# Designing an antibody Fv against a Shewanella HypC/HybG/HupF family hydrogenase formation chaperone

Target sequence: MCLSIPSRIVELHPEEQAVTVETLGVKRKVSSHLMDEQLALDDYVLIHIGFVMNKIDKADAEQSLALYQEIVAKMNEQEAQS

Starting Fv, with heavy (HC) and light (LC) chains each numbered sequentially: VH: DVQLQESGPSLVKPSQTLSLTCSVTGDSITDKLWSWIRKFPGNRLEYMGYVYIGDVTGYNPSLKSRISITRDTSKNQYYLDLNSVTTEDTATYYCANEDMDYWGQGTLVTVSA VL: DIVLTQSPATLSVTPGNSVSLSCRASQSLLIDLHWYQQKSHESPRLLIKAAFTRESGIPSRFSGSGSGTDFTLSINSVETEDFGMYFCQQDFTELPTFGGGTKLEIK

Structure prediction before any mutation:
Amino acid sequence: MCLSIPSRIVELHPEEQAVTVETLGVKRKVSSHLMDEQLALDDYVLIHIGFVMNKIDKADAEQSLALYQEIVAKMNEQEAQS
Amino acid sequence: DVQLQESGPSLVKPSQTLSLTCSVTGDSITDKLWSWIRKFPGNRLEYMGYVYIGDVTGYNPSLKSRISITRDTSKNQYYLDLNSVTTEDTATYYCANEDMDYWGQGTLVTVSA
Amino acid sequence: DIVLTQSPATLSVTPGNSVSLSCRASQSLLIDLHWYQQKSHESPRLLIKAAFTRESGIPSRFSGSGSGTDFTLSINSVETEDFGMYFCQQDFTELPTFGGGTKLEIK
């Protein structure tokens, strides 16, 4: 099962069909070409290969981000012990 | 499993258009992203672009004025057209699926007078 | 655009020894960094995706680590079939990019 990493919309670029999102302090510009519904600042979205795929609510996004950080920390601890 | 195969000419003259076909079996191209990549002499890989759902495309800025990627879902094929080629476009051209875990075998295209 | 810098450019190793290959990104990728092997006259082969996850059929001597801007591919006890080119690749943004590659060769 792939872990989806939620991102928060921090800028809108409607003339380019794009948005800037922030994930754990990291910003990136991603395509919104596939979205039928309107996107707004502070929406939480799931990103796949540089595309906005769908919206999710804030509580679910926060839970997923916490799990992501836990997994990354665990994986890097395992590598350090080898 | 997914199989991809590139086809097209192996020799193209400068200023002409390089046209390649990727034939896909084992999966439908309709709902997924499909890529073209090339490898230059000297082992440098360059991502060229993609075609995706609804014929949405994205192209490497270095190629943007010369590249076109299209698809025909009824044939389960997608295509690369690269206009106005020079000898610097000599490379091995690959097609690849969305996750880039399946690649075609590659086709060497030489641009020479 | 996101630049991936691989080092070293060439790595000479005696079979049986272990090596680490570096990929550094010009900005954080979180864990959206992937590793490929390419041998002469072959297509690239995906080894590791999402910094850590070994693809099916990849020997356990290959492992990945890192996040953010600093990523490592480790090969424990290199075998003769492991020689060839290694590339990192990112798909954090809409257009993927590749590193310049590391050539792994016999010492």

All structures and changes in binding described here were computed, not measured.

## Trial 1

LC Ala50 to Glu, in CDR-L2, was predicted to improve binding. Alanine had made no steady contact, whereas glutamate packed against target Met1 and Cys2 and hydrogen-bonded to the Cys2 backbone. Its longer side chain probably gave the target's N-terminal loop an acceptor within reach. This design became the running best.

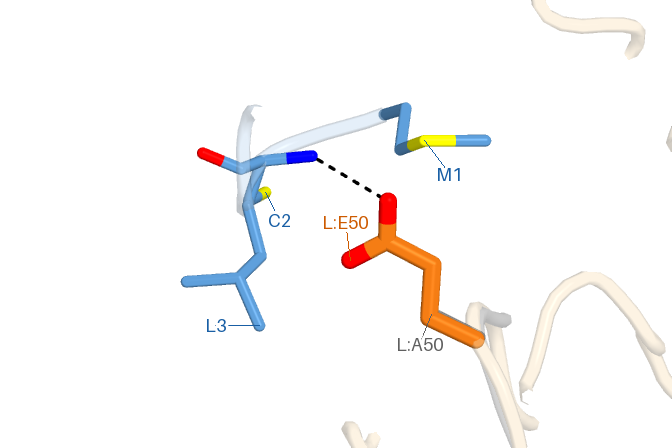
LC Ala50 to Glu beside target Met1, Cys2 and Leu3, with the old side chain gray, the new one orange and target residues blue. Each close-up shows one of several predicted models, with close polar atoms joined by dashes; only those that persist from model to model count as bonds in the text.

## Trial 2

HC Gly54 to Arg, in CDR-H2, was predicted to be neutral. Arginine formed a salt bridge with target Asp36 where glycine had had no steady partner. The cost of desolvating the charges may have offset their attraction. The substitution was not kept.

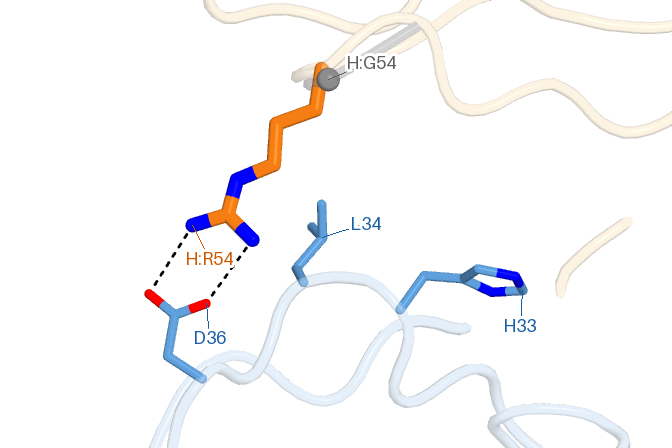
HC Gly54 to Arg beside target His33, Leu34 and Asp36.

## Trial 3

HC Thr30 to Asn, HC Leu33 to Ile, HC Glu98 to Leu and LC Glu50 to Ala were together predicted to be strongly deleterious. HC Leu98, in CDR-H3, packed on target Ile49 and Phe51 but could not reproduce glutamate's hydrogen bond to His48. HC position 33 shifted from target Ile49 to Leu34, HC position 30 remained out of contact, and LC Ala50 released the N-terminus. Losing the polar anchors plausibly mattered, and the set was discarded.

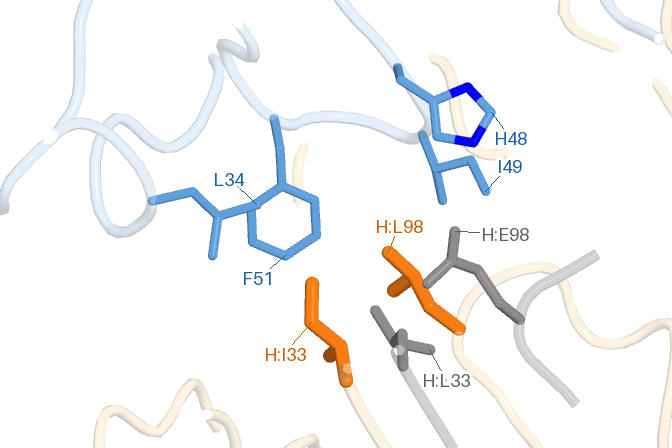
HC Glu98 to Leu and HC Leu33 to Ile beside target Leu34, His48, Ile49 and Phe51.

## Trial 4

For LC Glu94 to Val, in CDR-L3, the predicted effect was neutral. Valine preserved the packing on target Phe51 and added Gly50, suggesting that this contact did not need a charge. The running best retained glutamate.

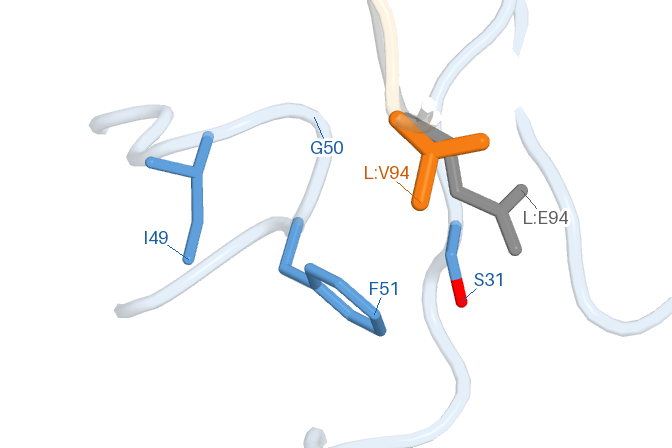
LC Glu94 to Val beside target Ser31, Ile49, Gly50 and Phe51.

## Trial 5

Pairing LC Thr53 to Phe with LC Pro96 to Phe was predicted to be beneficial. Neither original residue had touched the target steadily. LC Phe53 in CDR-L2 now lay against target Met1, Leu3 and Met75, and LC Phe96 in CDR-L3 against Ile49. LC Ile31 and LC Asp91 also gained packing on target Leu3 and Ile49, respectively. Covering hydrophobic surface was the likely advantage, though the rings' separate shares were unknown. Both entered the running best.

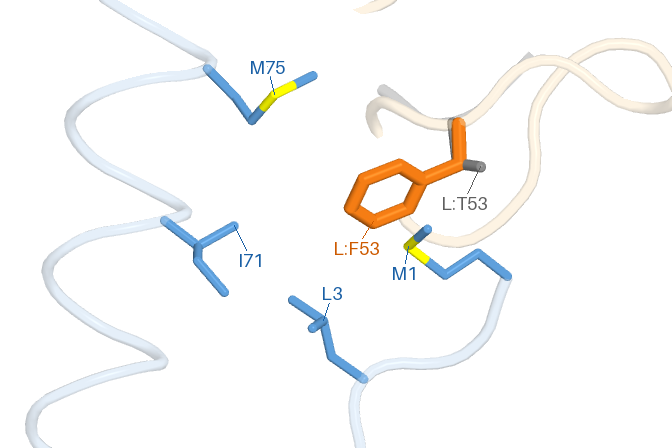
LC Thr53 to Phe beside target Met1, Leu3, Ile71 and Met75.

## Trial 6

The combination of HC Tyr52 to Leu, LC Phe52 to Leu, LC Phe53 to Met and LC Glu94 to Gly was predicted to impair binding. HC position 52 lost target Ile49, LC position 52 lost Asn76, LC Met53 held only Leu3, and LC Gly94 gave up Phe51. Smaller side chains apparently thinned the packing throughout, and none was kept.

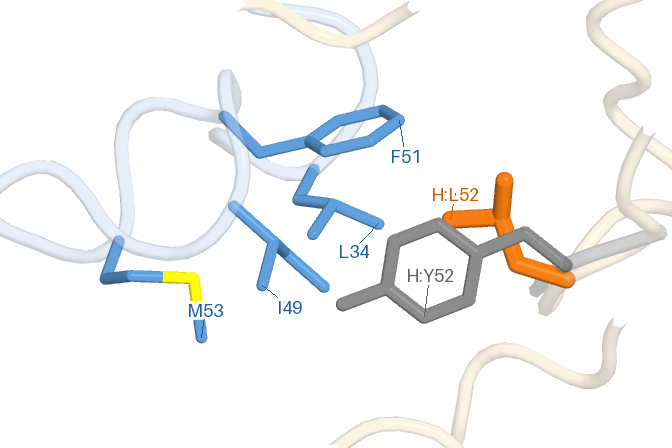
HC Tyr52 to Leu beside target Leu34, Ile49, Phe51 and Met53.

## Trial 7

On its own, LC Phe52 to Ile was predicted to be deleterious. The CDR-L2 ring had spanned Val72, Met75 and Asn76 on the target's helix, but isoleucine reached only Met75. Framework hydrogen bonds from LC Ser63 to target Glu79 and from the LC Gly66 backbone to Asn76 also disappeared. The broad ring probably helped seat the light chain on the helix, and it stayed.

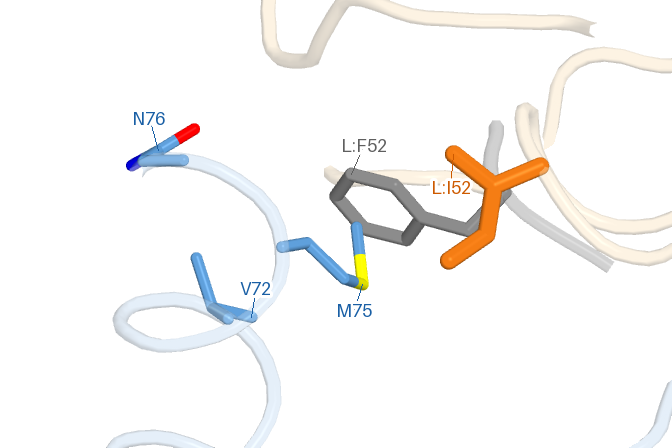
LC Phe52 to Ile beside target Val72, Met75 and Asn76.

## Trial 8

HC Gly54 to Arg, now made on the design bearing LC Phe53 and LC Phe96, was again predicted to be neutral. The salt bridge with target Asp36 returned, and LC Glu94 picked up Gly50, without a clear net gain. The running best was unchanged.

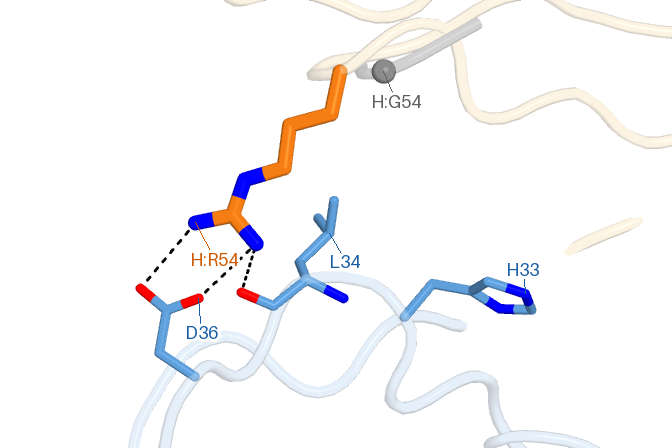
HC Gly54 to Arg with target His33, Leu34 and Asp36.

## Trial 9

Together, HC Ile53 to Lys, LC Glu50 to Ala, LC Phe53 to Thr and LC Thr93 to Ser were predicted to impair binding severely. HC Lys53 still packed on target Leu34, and LC position 93 remained marginal. The reversions, however, removed glutamate's hydrogen bond, by then to the target Leu3 backbone, and the ring's contacts with Met1, Leu3 and Met75. This weakened hold on the N-terminus was the likeliest cause, and the set was dropped.

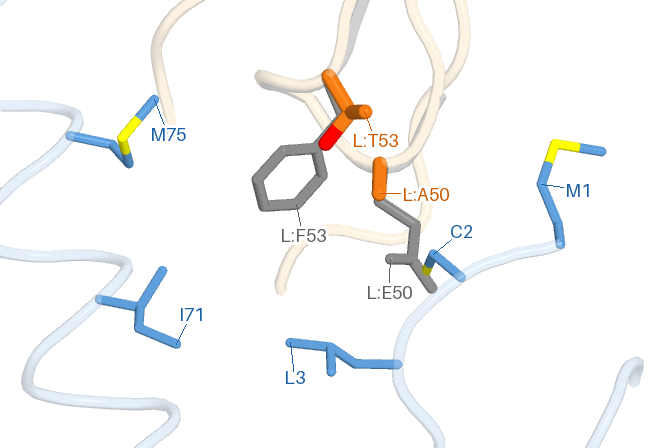
LC Phe53 to Thr and LC Glu50 to Ala beside target Met1, Cys2, Leu3, Ile71 and Met75.

## Trial 10

HC Tyr52 to Asp, HC Gly54 to Arg, HC Met100 to Leu and LC Asp32 to Leu were jointly predicted to improve binding. In CDR-H2, HC Asp52 exchanged tyrosine's packing on target Leu34, Ile49 and Phe51 for a hydrogen bond and packing with His33. HC Arg54 bridged to target Asp36 as before, but also packed on Leu34 and hydrogen-bonded to the His33 and Leu34 backbone. HC Leu100 made no steady contact, and LC Leu32 forfeited a salt bridge with target Arg28. Elsewhere, HC Asp99 gained a hydrogen bond to target His48, while LC Phe53 lost Met75.

Removing the tyrosine may have let arginine settle against the target loop, although no substitution could be credited alone. All four joined the running best.

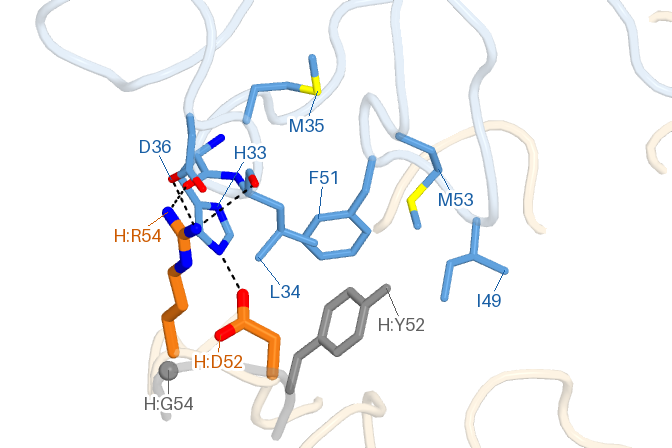
HC Tyr52 to Asp and HC Gly54 to Arg beside target His33, Leu34, Met35, Asp36, Ile49, Phe51 and Met53.

## Trial 11

HC Tyr50 to Asp, LC Glu50 to Trp, LC Phe92 to His and LC Thr93 to Ser made a set predicted to be highly deleterious. The complex could not be modelled reliably, so new contacts offered no explanation. Previously, HC Tyr50 had packed on target Phe51, LC Glu50 had held the N-terminus, and LC Phe92 had covered Val26 and Arg28. The running best stood.

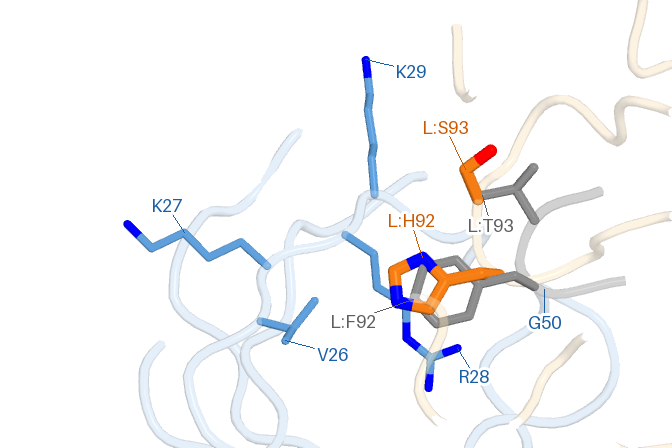
LC Phe92 to His and LC Thr93 to Ser beside target Val26, Lys27, Arg28, Lys29 and Gly50.

## Trial 12

LC Glu50 to Leu with LC Phe53 to Tyr was predicted to impair binding. Leucine, unable to accept a side-chain hydrogen bond, lost target Cys2 and Leu3. Tyrosine left Leu3 and only grazed Ile71, perhaps because its hydroxyl suited the nonpolar site poorly. Neither was adopted.

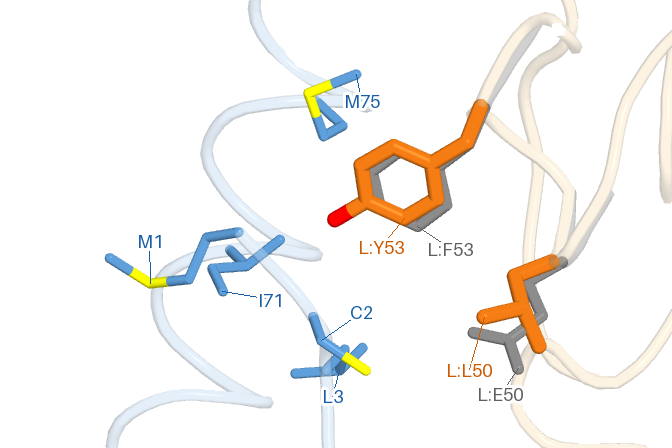
LC Phe53 to Tyr and LC Glu50 to Leu beside target Met1, Cys2, Leu3, Ile71 and Met75.

## Trial 13

Shortening LC Glu50 to Asp was predicted to be neutral. Aspartate lost the packing on target Cys2 but maintained the hydrogen bond to the Leu3 backbone, implying that the carboxylate mattered more than its length. Glutamate remained in the running best.

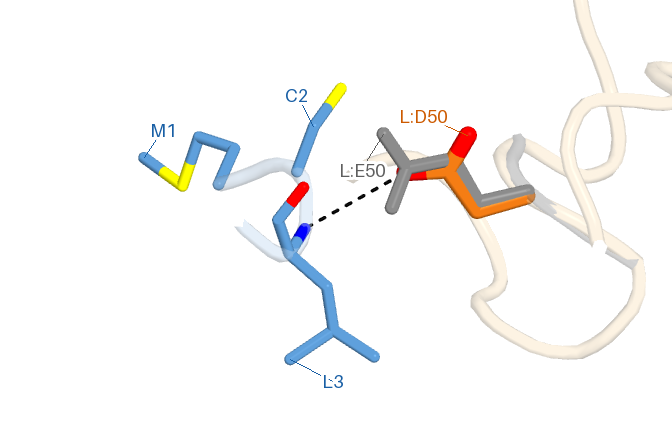
LC Glu50 to Asp beside target Met1, Cys2 and Leu3.

## Trial 14

Changing CDR-L3 by LC Asp91 to Thr, LC Thr93 to Arg, LC Glu94 to Tyr and LC Phe96 to Leu was predicted to be markedly deleterious. LC positions 91 and 96 still met target Ile49, but LC Arg93 found no steady partner and LC Tyr94 lost Phe51. HC Asp52 and HC Glu98 also lost packing on target His33 and Ile49, respectively, suggesting a disturbance beyond the loop. The set was rejected.

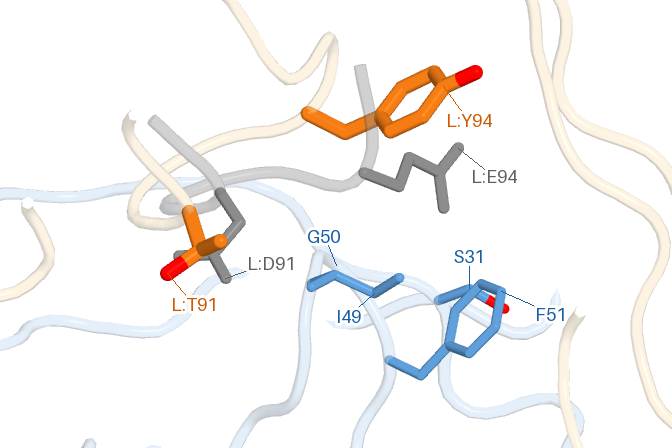
LC Asp91 to Thr and LC Glu94 to Tyr beside target Ser31, Ile49, Gly50 and Phe51.

## Trial 15

HC Leu33 to Val, HC Val56 to Ser, LC Gln27 to Ser and LC Phe52 to Gly were collectively predicted to impair binding. The substituted HC residues kept their partners, and LC position 27 lost only a glancing contact with target Lys27. LC Gly52 surrendered target Val72 and Asn76 and scarcely reached Met75, which, given trial 7, probably contributed. Nothing was carried forward.

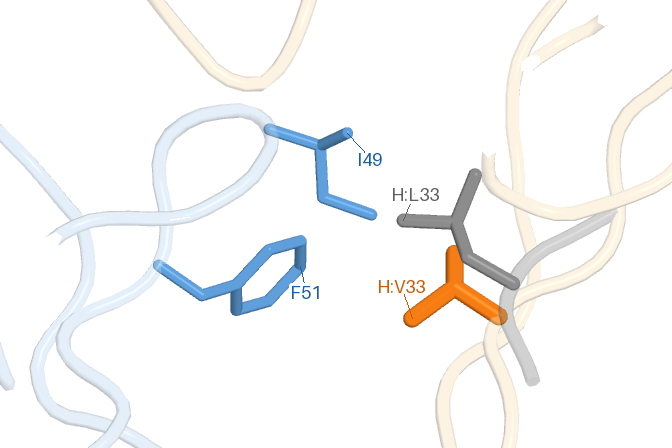
HC Leu33 to Val beside target Ile49 and Phe51.

## Trial 16

LC Phe92 to Gln combined with LC Glu94 to Phe was predicted to impair binding sharply. Glutamine preserved the packing and backbone hydrogen bond with target Arg28 but lost Val26. LC Phe94, perhaps too bulky, no longer contacted target Phe51, and HC Arg54 lost its bond to the Leu34 backbone. Both substitutions were set aside.

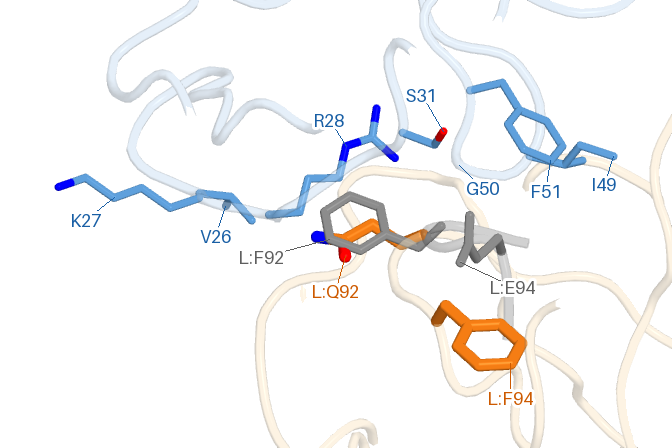
LC Phe92 to Gln and LC Glu94 to Phe beside target Val26, Lys27, Arg28, Ser31, Ile49, Gly50 and Phe51.

## The overall best design

The design from trial 10 was the overall best, with a confidently modelled interface and much better predicted binding than the start. It carried HC Asp52, Arg54 and Leu100, and LC Leu32, Glu50, Phe53 and Phe96.

Final sequence: VH: DVQLQESGPSLVKPSQTLSLTCSVTGDSITDKLWSWIRKFPGNRLEYMGYVDIRDVTGYNPSLKSRISITRDTSKNQYYLDLNSVTTEDTATYYCANEDLDYWGQGTLVTVSA VL: DIVLTQSPATLSVTPGNSVSLSCRASQSLLILLHWYQQKSHESPRLLIKEAFFRESGIPSRFSGSGSGTDFTLSINSVETEDFGMYFCQQDFTELFTFGGGTKLEIK

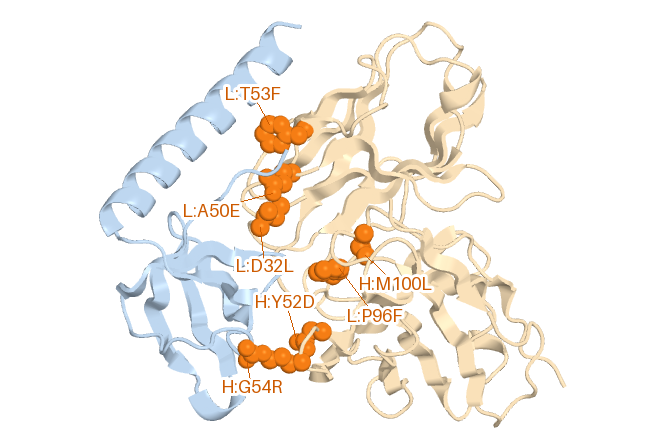
The final complex, with the target pale blue, the binder pale orange and side chains that differ from the start as orange spheres.

## What the target wants from a binder

The predictions favored a carboxylate at LC position 50 for the target's N-terminal backbone and phenylalanine at LC position 52 for its helix, the best-isolated preferences. From combined substitutions, they also favored phenylalanines at LC positions 53, 92 and 96, covering target Leu3, Val26 and Ile49, respectively. Around target His48 to Phe51, the preferred design paired acidic HC Glu98 and Asp99 with packing from HC Leu33 and Tyr50. At the target's His33 to Asp36 loop, HC Arg54 was favored only in the set that included HC Asp52, and its salt bridge alone brought no predicted gain.

The predictions argued against shrinking LC Phe52 or removing the acid at LC position 50. More tentatively, they disfavored replacing LC Phe53, LC Phe92 or HC Glu98, and placing glycine or an aromatic ring at LC position 94, where glutamate and valine served about equally well.